Student: Here is the target, a SnoaL-like domain-containing protein from Pseudomonadota: MIDEDRLSLTAELALQLADYWHDVDTNQGRGTGAFYTEDAVFHGQFASYEGRAKIEQFYAWRAAQGPRVSVHAFTNFRAARSGDDRAEATNFLTLYAADGVKALRSHVPVTISLATDRYRRVDGRWLCEYRRFEHWFESDTPITNPKLDDQA
And here is the starting minibinder, 91 residues long: SLFEEMFKKLLKAAKKVIKNPDEGFAAAKMKDDEGNQVVAVVKPLGDKLNVMLMQQKDGKLKGLTKKIDKKDKNLEKKLKEMVEKFLKKIK

Here is the predicted structure of the unmutated complex.
Amino acid sequence: MIDEDRLSLTAELALQLADYWHDVDTNQGRGTGAFYTEDAVFHGQFASYEGRAKIEQFYAWRAAQGPRVSVHAFTNFRAARSGDDRAEATNFLTLYAADGVKALRSHVPVTISLATDRYRRVDGRWLCEYRRFEHWFESDTPITNPKLDDQA
Amino acid sequence: SLFEEMFKKLLKAAKKVIKNPDEGFAAAKMKDDEGNQVVAVVKPLGDKLNVMLMQQKDGKLKGLTKKIDKKDKNLEKKLKEMVEKFLKKIK
């Protein structure tokens, strides 16, 4: 049974998450700071950052490296209140990323992660205070095509 | 020196953003004395510049952020002091 409060919360947080990853993937993460509390903790794919300022530094650093294509596709989004001004959400995040200019050749996801987000309500808006990725699948080896056998 | 290279590039990036705020940000990359990547980024932020200095070493990102008024009469001095503080931090 879906109650109205959970339905509204889920829609709001999923839209916000979509806006966040849209900024990362299409705007080099220039607006990412607006999605976090000042003291937010980000446990990223390969490093952790404590504080909004450090999260902004990471995306600024990434943008300065040169052209890169990424797609952060999330699925199975779930959200629930954990207090009057607190909420939690989870989703599976599928990451495609490579250096270069679109369109790039398709590849397997770099990672597929269980993402856990915690939110605090600040001035009528939910801000992320905690974001963590637990890798369930990693791609540390390119797909190796098998040799084709001749048919008899 | 690394200080002189970094300060010169940072000042150039800041002036570029002040002149062309609609183009977004300006960045400069260089290497420290050990070969680690060092990056300066300046972004417009209303009447201010959001200035970020960062080093990537051993998979870790160390950084320093400062917001400085675009019209600050001591802008160049503040950028110089920021570079000094950053280089001490990454020592």
């Amino acid at each position: 049974m879906i109650d109205e409060d959970r339905l509204s919360l889920t829609a709001e947080l999923a839209l916000q998450l979509a806006d966040y990853w849209h900024d990362v993937d299409t705007n080099q993460g220039r607006g990412t700071g607006a999605f976090y509390t000042e003291d937010a903790v980000f446990h990223g794919q390969f490093a952790s950052y404590e504080g909004r300022a450090k999260i902004e530094q990471f995306y600024a650093w990434r943008a300065a490296q040169g052209p890169r294509v990424s797609v952060h596709a999330f699925t199975n989004f779930r959200a629930a209140r954990s207090g009057d001004d607190r909420a939690e959400a989870t989703n599976f995040l599928t990451l495609y990323a490579a250096d270069g200019v679109k369109a790039l050749r398709s590849h397997v996801p770099v990672t597929i992660s269980l993402a856990t987000d915690r939110y605090r309500r600040v001035d009528g808006r939910w801000l992320c205070e905690y974001r963590r990725f637990e890798h369930w699948f990693e791609s540390d080896t390119p797909i190796t095509n098998p040799k084709l056998d001749d048919q008899a | 020196s690394l200080f002189e290279e970094m300060f010169k590039k940072l000042l150039k990036a800041a002036k570029k953003v002040i002149k062309n705020p609609d183009e977004g940000f300006a960045a400069a990359k260089m290497k420290d004395d050990e070969g680690n990547q060092v990056v300066a980024v300046v972004k417009p932020l209303g009447d201010k510049l959001n200035v970020m200095l960062m080093q990537q070493k051993d998979g870790k990102l160390k950084g320093l952020t400062k917001k400085i008024d675009k019209k600050d009469k001591n802008l160049e001095k503040k950028l110089k002091e920021m570079v000094e503080k950053f280089l001490k931090k990454i020592k």
Where on the target does the binder sit?

Tutor: Mostly on helices. The target's A53, K54, E56, Q57, F58, A60, W61, A63, A64 and Q65 form the main surface, with R30 and G31 on another helical stretch and Q28 and the loop residues P146 to D149 and Q151 at the edges. The middle is greasy, with alanines around the broad aromatic W61, while charged and polar groups surround it. The binder lays a four-stranded sheet across this. In the starting design, binder V39, V41, M52, M54 and L61 supply nonpolar contacts, F25 covers R30 and A63, and Q37, K43 and T65 make hydrogen bonds. Binding effects here are inferred from modelled complexes and how favorable their interfaces look; neither structures nor outcomes are measured.

Student: Take G63->A first. G63 is on binder strand 4, just grazing the target's Q57. What does a single methyl group do?

Tutor: It is predicted to be harmful, so G63 stays. The glycine has only a slight contact with Q57, yet with alanine the model no longer settles on a dependable placement of the binder. A likely reason is that this spot has little room for even a small side chain.

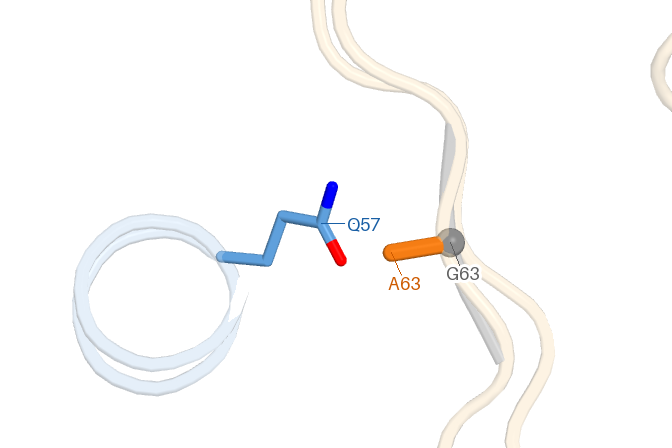
Close-up of G63->A laid onto the starting design's pose, with the old side chain gray, the new one orange and the target's Q57 blue. Only one of the repeated predictions is pictured each time, with dashes for its possible hydrogen bonds; the text follows the consensus of the predictions, so the two can differ.

Student: Next, a pair on the same strand: L61->F and L64->R. L61 rests on the target's W61, and L64 lightly touches Q57.

Tutor: Together they underperform the starting design in silico by a wide margin, and neither is kept. No reliable placement remains, so the new contacts can't be read. Both side chains are larger than leucine and one adds a charge, which may not fit here, but the pair doesn't show which swap does the damage.

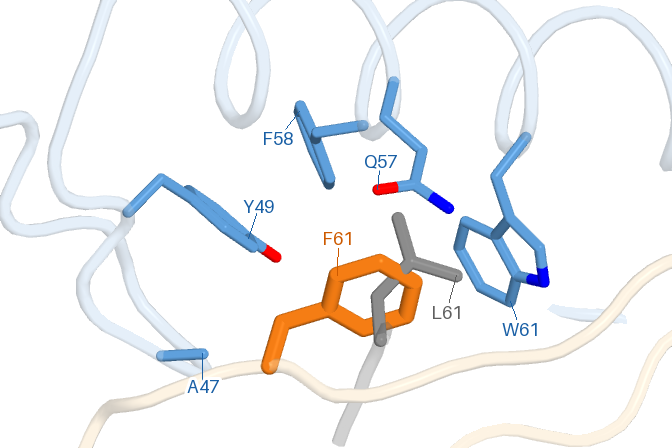
Close-up of L61->F, with the target's A47, Y49, Q57, F58 and W61 drawn.

Student: What about Q56->M? Q56 is on strand 3, lying against the target's W61.

Tutor: This swap is predicted to boost binding, and it becomes the working design. M56 still covers W61, so the contact is kept while its chemistry changes. Methionine is nonpolar and flexible, which probably suits an aromatic face better than glutamine's polar amide.

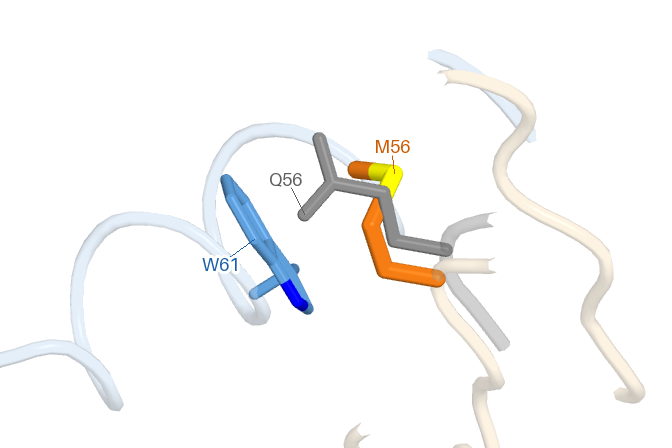
Close-up of Q56->M beside the target's W61.

Student: Now K29->F on strand 1 with L64->Q on strand 4. K29 brushes the target's A64 and Q65; L64 still only grazes Q57.

Tutor: The pair is predicted to bind much worse, so the working design keeps K29 and L64. The contacts don't explain it: F29 actually gains packing against A64, and Q64 touches Q57 about as lightly as leucine did. More contact at one position evidently doesn't guarantee a better prediction overall.

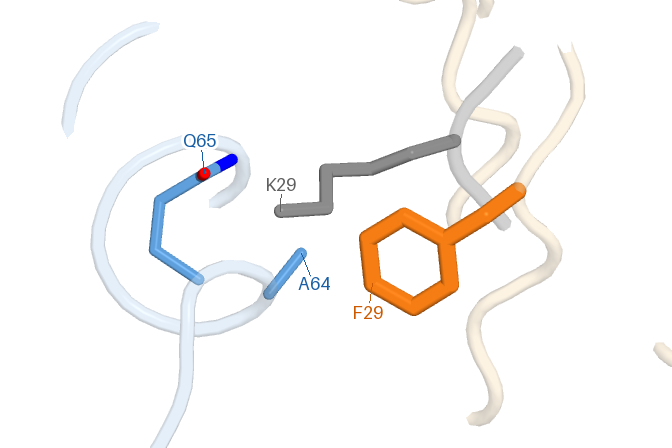
Close-up of K29->F, with the target's A64 and Q65 drawn.

Student: F25->M is in the loop before strand 1, where F25 covers the target's R30 and A63. Does the ring matter?

Tutor: Apparently not much: the swap is predicted to be harmless, roughly level with the working design, which stays unchanged. M25 keeps the packing on A63 but gives up R30. Either large nonpolar side chain seems able to cover the alanine.

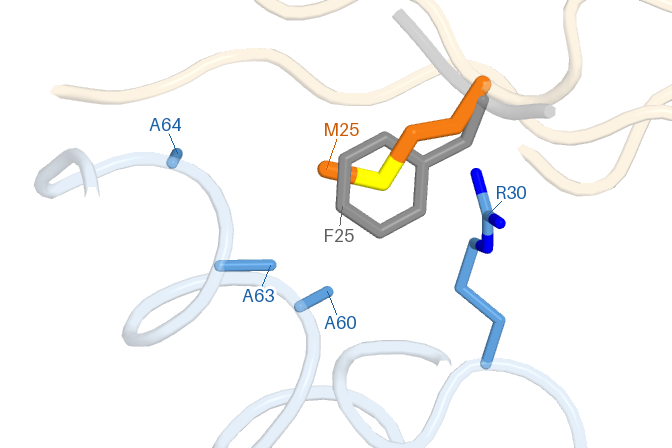
Close-up of F25->M, with the target's R30, A60, A63 and A64 drawn.

Student: Then try F25->M again, this time with K43->I. K43 is on strand 2, and its side chain hydrogen-bonds to the backbone of the target's R30.

Tutor: This pair outperforms the working design in silico and replaces it. I43 trades the hydrogen bond for packing on R30, M25 again covers A63, and two contacts appear elsewhere: the backbone of binder G24 hydrogen-bonds to R30, and binder K67 forms a salt bridge with the target's E56. Since F25->M alone changes little, K43->I probably matters, perhaps because it removes a positive charge facing the positive R30. It isn't tested without M25, though.

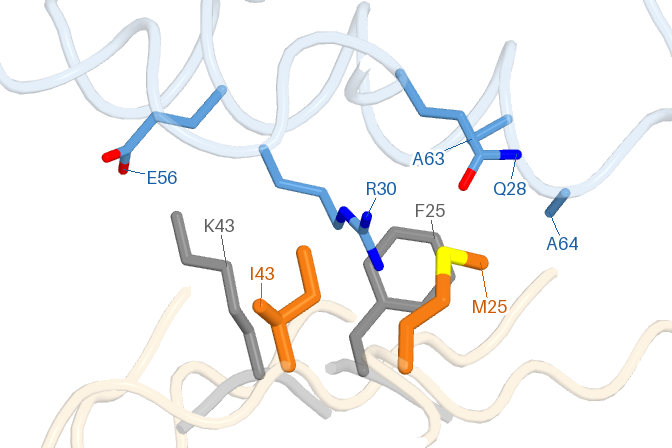
Close-up of F25->M and K43->I, with the target's Q28, R30, E56, A63 and A64 drawn.

Student: M52->Q on strand 3 is next. M52 now packs against the target's E56, Q57 and A60.

Tutor: It is predicted to diminish binding severely, and M52 stays. Q52 keeps only Q57, losing E56 and A60, and G24's backbone bond to R30 disappears too. Glutamine is similar in length but polar, so it is probably a poor partner for the nonpolar A60.

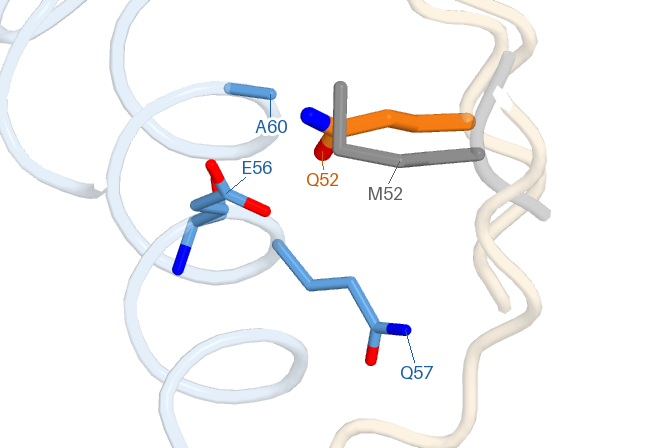
Close-up of M52->Q, with the target's E56, Q57 and A60 drawn.

Student: Here is a broader set: K29->A, Q37->D, V41->R and M54->Q. Q37 hydrogen-bonds to the target's W61 and Q65, V41 packs on A60, M54 covers Q57, A60 and W61, and K29 has only a light touch.

Tutor: As a group they are predicted to be strongly harmful, and the working design is untouched. The model finds no trustworthy placement for the variant. Putting charge or polarity where V41 and M54 meet the greasy surface is a plausible cause, but with four swaps at once no single one can be blamed.

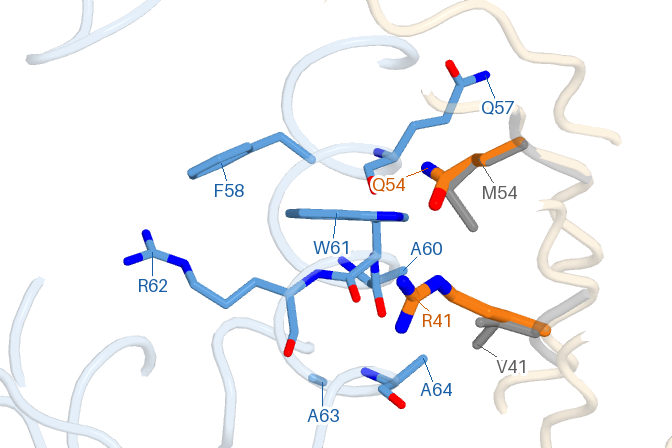
Close-up of M54->Q and V41->R laid onto the working design's pose, with target residues from Q57 to A64 drawn, including A60 and W61.

Student: Suppose the side chains stay mostly nonpolar but change shape: M25->Y, M52->S, M54->Y and L61->F. All four original residues pack on the target, around A60, W61 and A63.

Tutor: That set is also predicted to bind far worse, so all four originals remain. Again the pose is lost. Rings replace flexible or compact side chains at three positions, and serine is too short to fill methionine's space, so a poorer fit is likely. The share due to each swap is unknown.

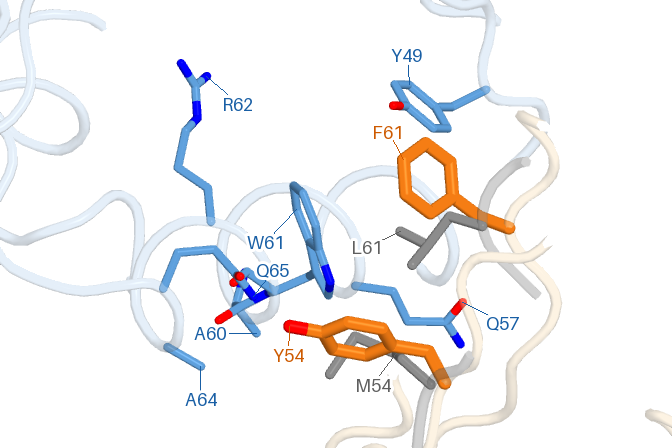
Close-up of M54->Y and L61->F laid onto the working design's pose, with target residues including Q57, A60, W61 and Q65 drawn.

Student: And Q37->S, L61->R, G63->A and L64->M? That shortens the hydrogen-bonding Q37, puts a charge where L61 meets the target's W61, and alters two residues beside Q57.

Tutor: In silico, this combination falls far below the working design, which carries on as before. No dependable pose survives. G63->A was already unfavorable alone, so it may contribute here, but the drop can't be divided among the four.

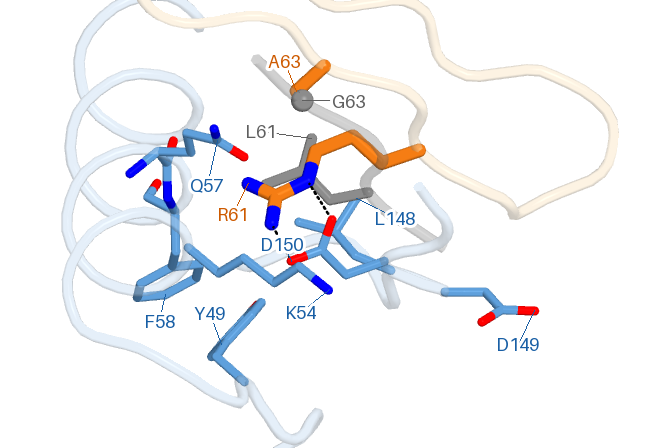
Close-up of L61->R and G63->A, with target residues including K54, Q57, F58 and L148 drawn.

Student: Another group: N20->D, L45->K, L64->E and T65->Q. N20 and L45 have no steady contact with the target, L64 grazes Q57, and T65 hydrogen-bonds to Q57.

Tutor: Together these are predicted to be helpful, and all four enter the working design. K45's side chain now hydrogen-bonds to the backbone of the target's R30. Q65 bonds to both E56 and Q57 and packs on A53, probably because it is longer than threonine while still polar. L61's backbone also gains a bond to K54. In exchange, M52 loses E56 and K67 loses its salt bridge. D20 still touches nothing steadily and E64 only grazes Q57, but the gain belongs to the group.

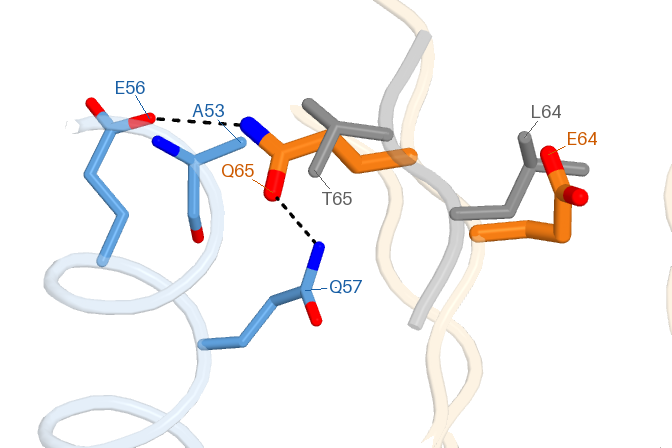
Close-up of T65->Q and L64->E, with the target's A53, E56 and Q57 drawn.

Student: From there, A27->R on strand 1 with L61->I on strand 4. A27 packs on the target's A64; L61 packs on Q57 and W61 and has that backbone bond to K54.

Tutor: The pair is predicted to be harmful, so A27 and L61 stay. R27 keeps A64 and adds a hydrogen bond to the backbone of A63, and M25 picks up R30. I61, however, keeps only W61, losing Q57 and the bond to K54. Those losses may outweigh the gains, though the swaps aren't separated.

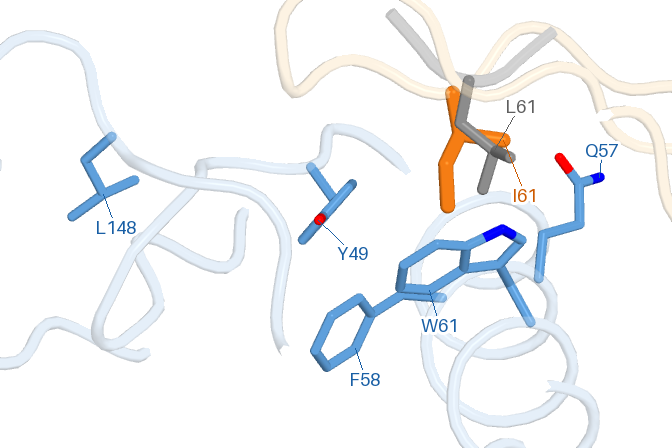
Close-up of L61->I, with the target's Y49, Q57, F58, W61 and L148 drawn.

Student: What about I43->Q with G63->L? I43 packs on the target's R30, and G63 barely meets Q57.

Tutor: They are predicted to weaken binding greatly, and neither is adopted. L63 gains packing on Q57, and new hydrogen bonds form from K29 and from L61's backbone. But Q43 leaves R30 and merely grazes A60, G24 and Q37 each lose a hydrogen bond, and V41 no longer packs on A60. The binder seems to have shifted, perhaps to accommodate the bulk at 63, but the pair leaves that open.

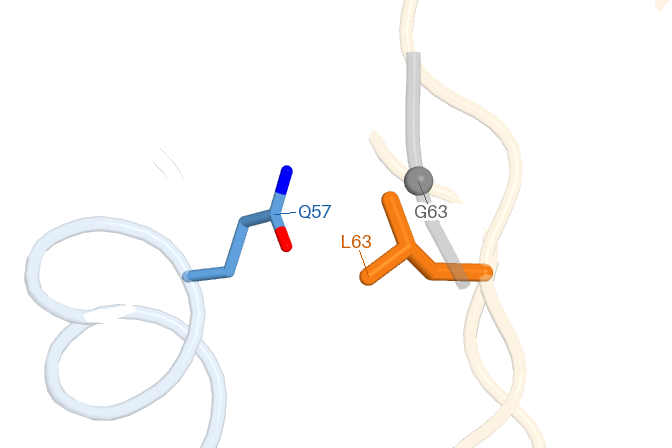
Close-up of G63->L beside the target's Q57.

Student: Now two large aromatics: N50->F and L61->W. N50 lightly touches the target's E56, and L61 has the contacts we've just discussed.

Tutor: This pair is predicted to bind far worse, and the working design holds. The placement is no longer dependable. Tryptophan is much bulkier than leucine, so crowding at 61 is a reasonable suspicion, but N50->F could share the blame.

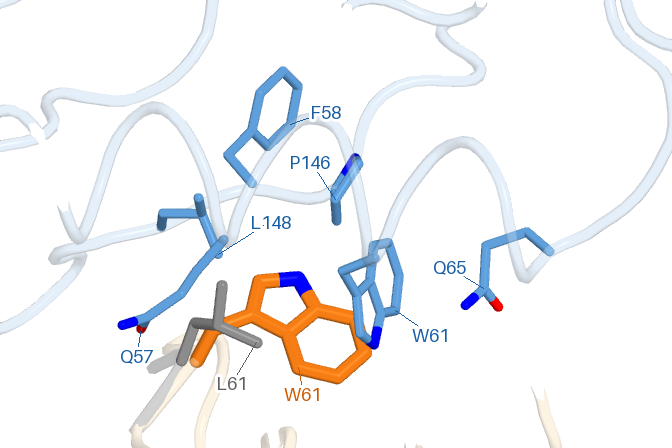
Close-up of L61->W laid onto the working design's pose, with target residues including Q57, W61, P146 and L148 drawn.

Student: K67->T is on strand 4, and K67 no longer has a steady partner on the target. Does losing its charge matter?

Tutor: Hardly: the swap is predicted to be neutral, so K67 is simply left in place. Neither lysine nor threonine makes a steady contact, which fits the lack of change.

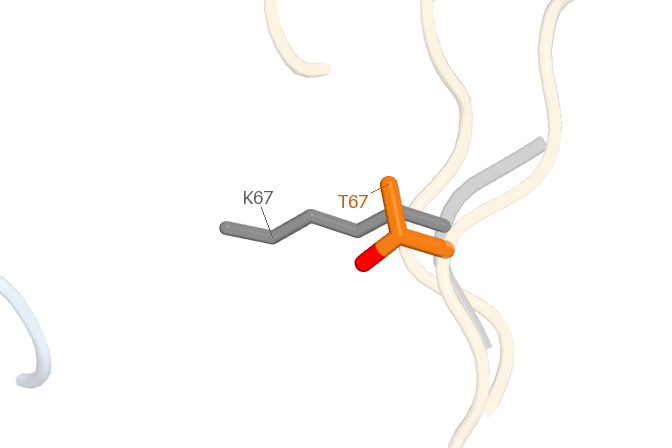
Close-up of K67->T, where no target residue is near enough to be drawn.

Student: And M25->S, in the loop where M25 packs on the target's A63?

Tutor: It is predicted to diminish binding, and M25 is retained. S25 only skims Q28 and R30. G24's backbone bond to R30 and A27's packing on A64 also vanish, though M52 regains E56. Serine is short and polar, so it probably can't cover A63 as methionine does.

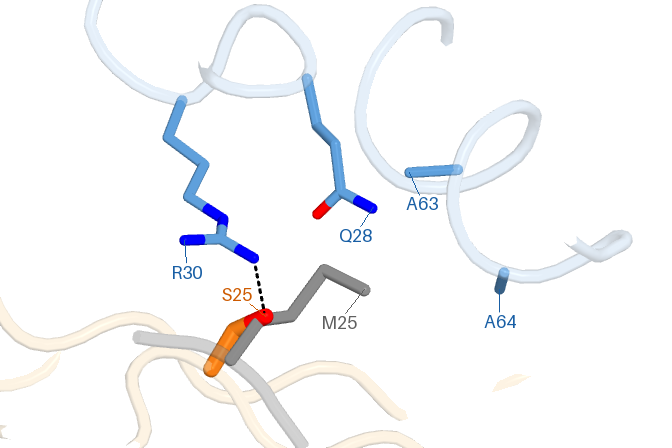
Close-up of M25->S, with the target's Q28, R30, A63 and A64 drawn.

Student: So which design comes out on top?

Tutor: The one carrying Q56->M, F25->M, K43->I, N20->D, L45->K, L64->E and T65->Q. It is predicted to bind far better than the starting design, with a confidently modelled interface: SLFEEMFKKLLKAAKKVIKDPDEGMAAAKMKDDEGNQVVAVVIPKGDKLNVMLMQMKDGKLKGEQKKIDKKDKNLEKKLKEMVEKFLKKIK

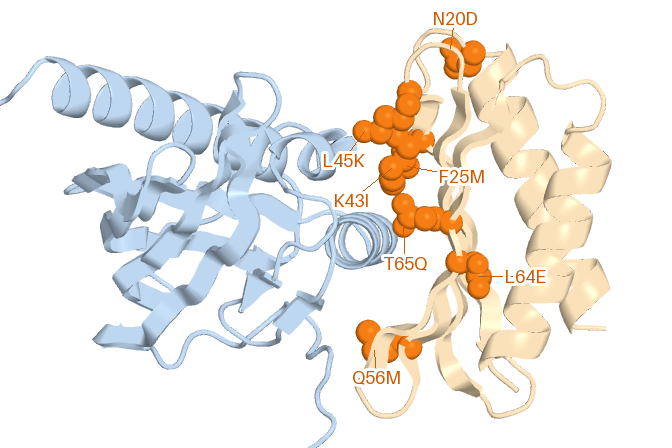
The whole final complex, with the target pale blue, the binder pale orange and the side chains that differ from the start shown as orange spheres.

Student: What does this target want from a binder?

Tutor: The predictions favor a nonpolar center with hydrogen bonds around it. Over the target's A60 and W61, keep V39, V41, M52, M54 and M56. The evidence is clearest for methionine at 52 and 56, where single swaps show it beating glutamine; V41 and M54 were changed only in groups, and V39 never. At 25, a large nonpolar side chain such as M or F covers A63, while serine falls short.

Around R30, I43 packing and K45 bonding to the backbone both appear in improved designs, though each arrived with other swaps. Toward E56 and Q57, a long polar Q65 looks useful, with the same caution. Q37 bonds to W61 and Q65, and the groups that shortened it or made it acidic did badly.

At 61, leucine is the safest choice: F, R, I and W all appear in losing groups, though never alone. Keep 63 as glycine, since even alanine is unfavorable by itself. Avoid, then, polar side chains over the alanines and W61, and added bulk at 63. Treat all of this as modelled guidance until binding is measured.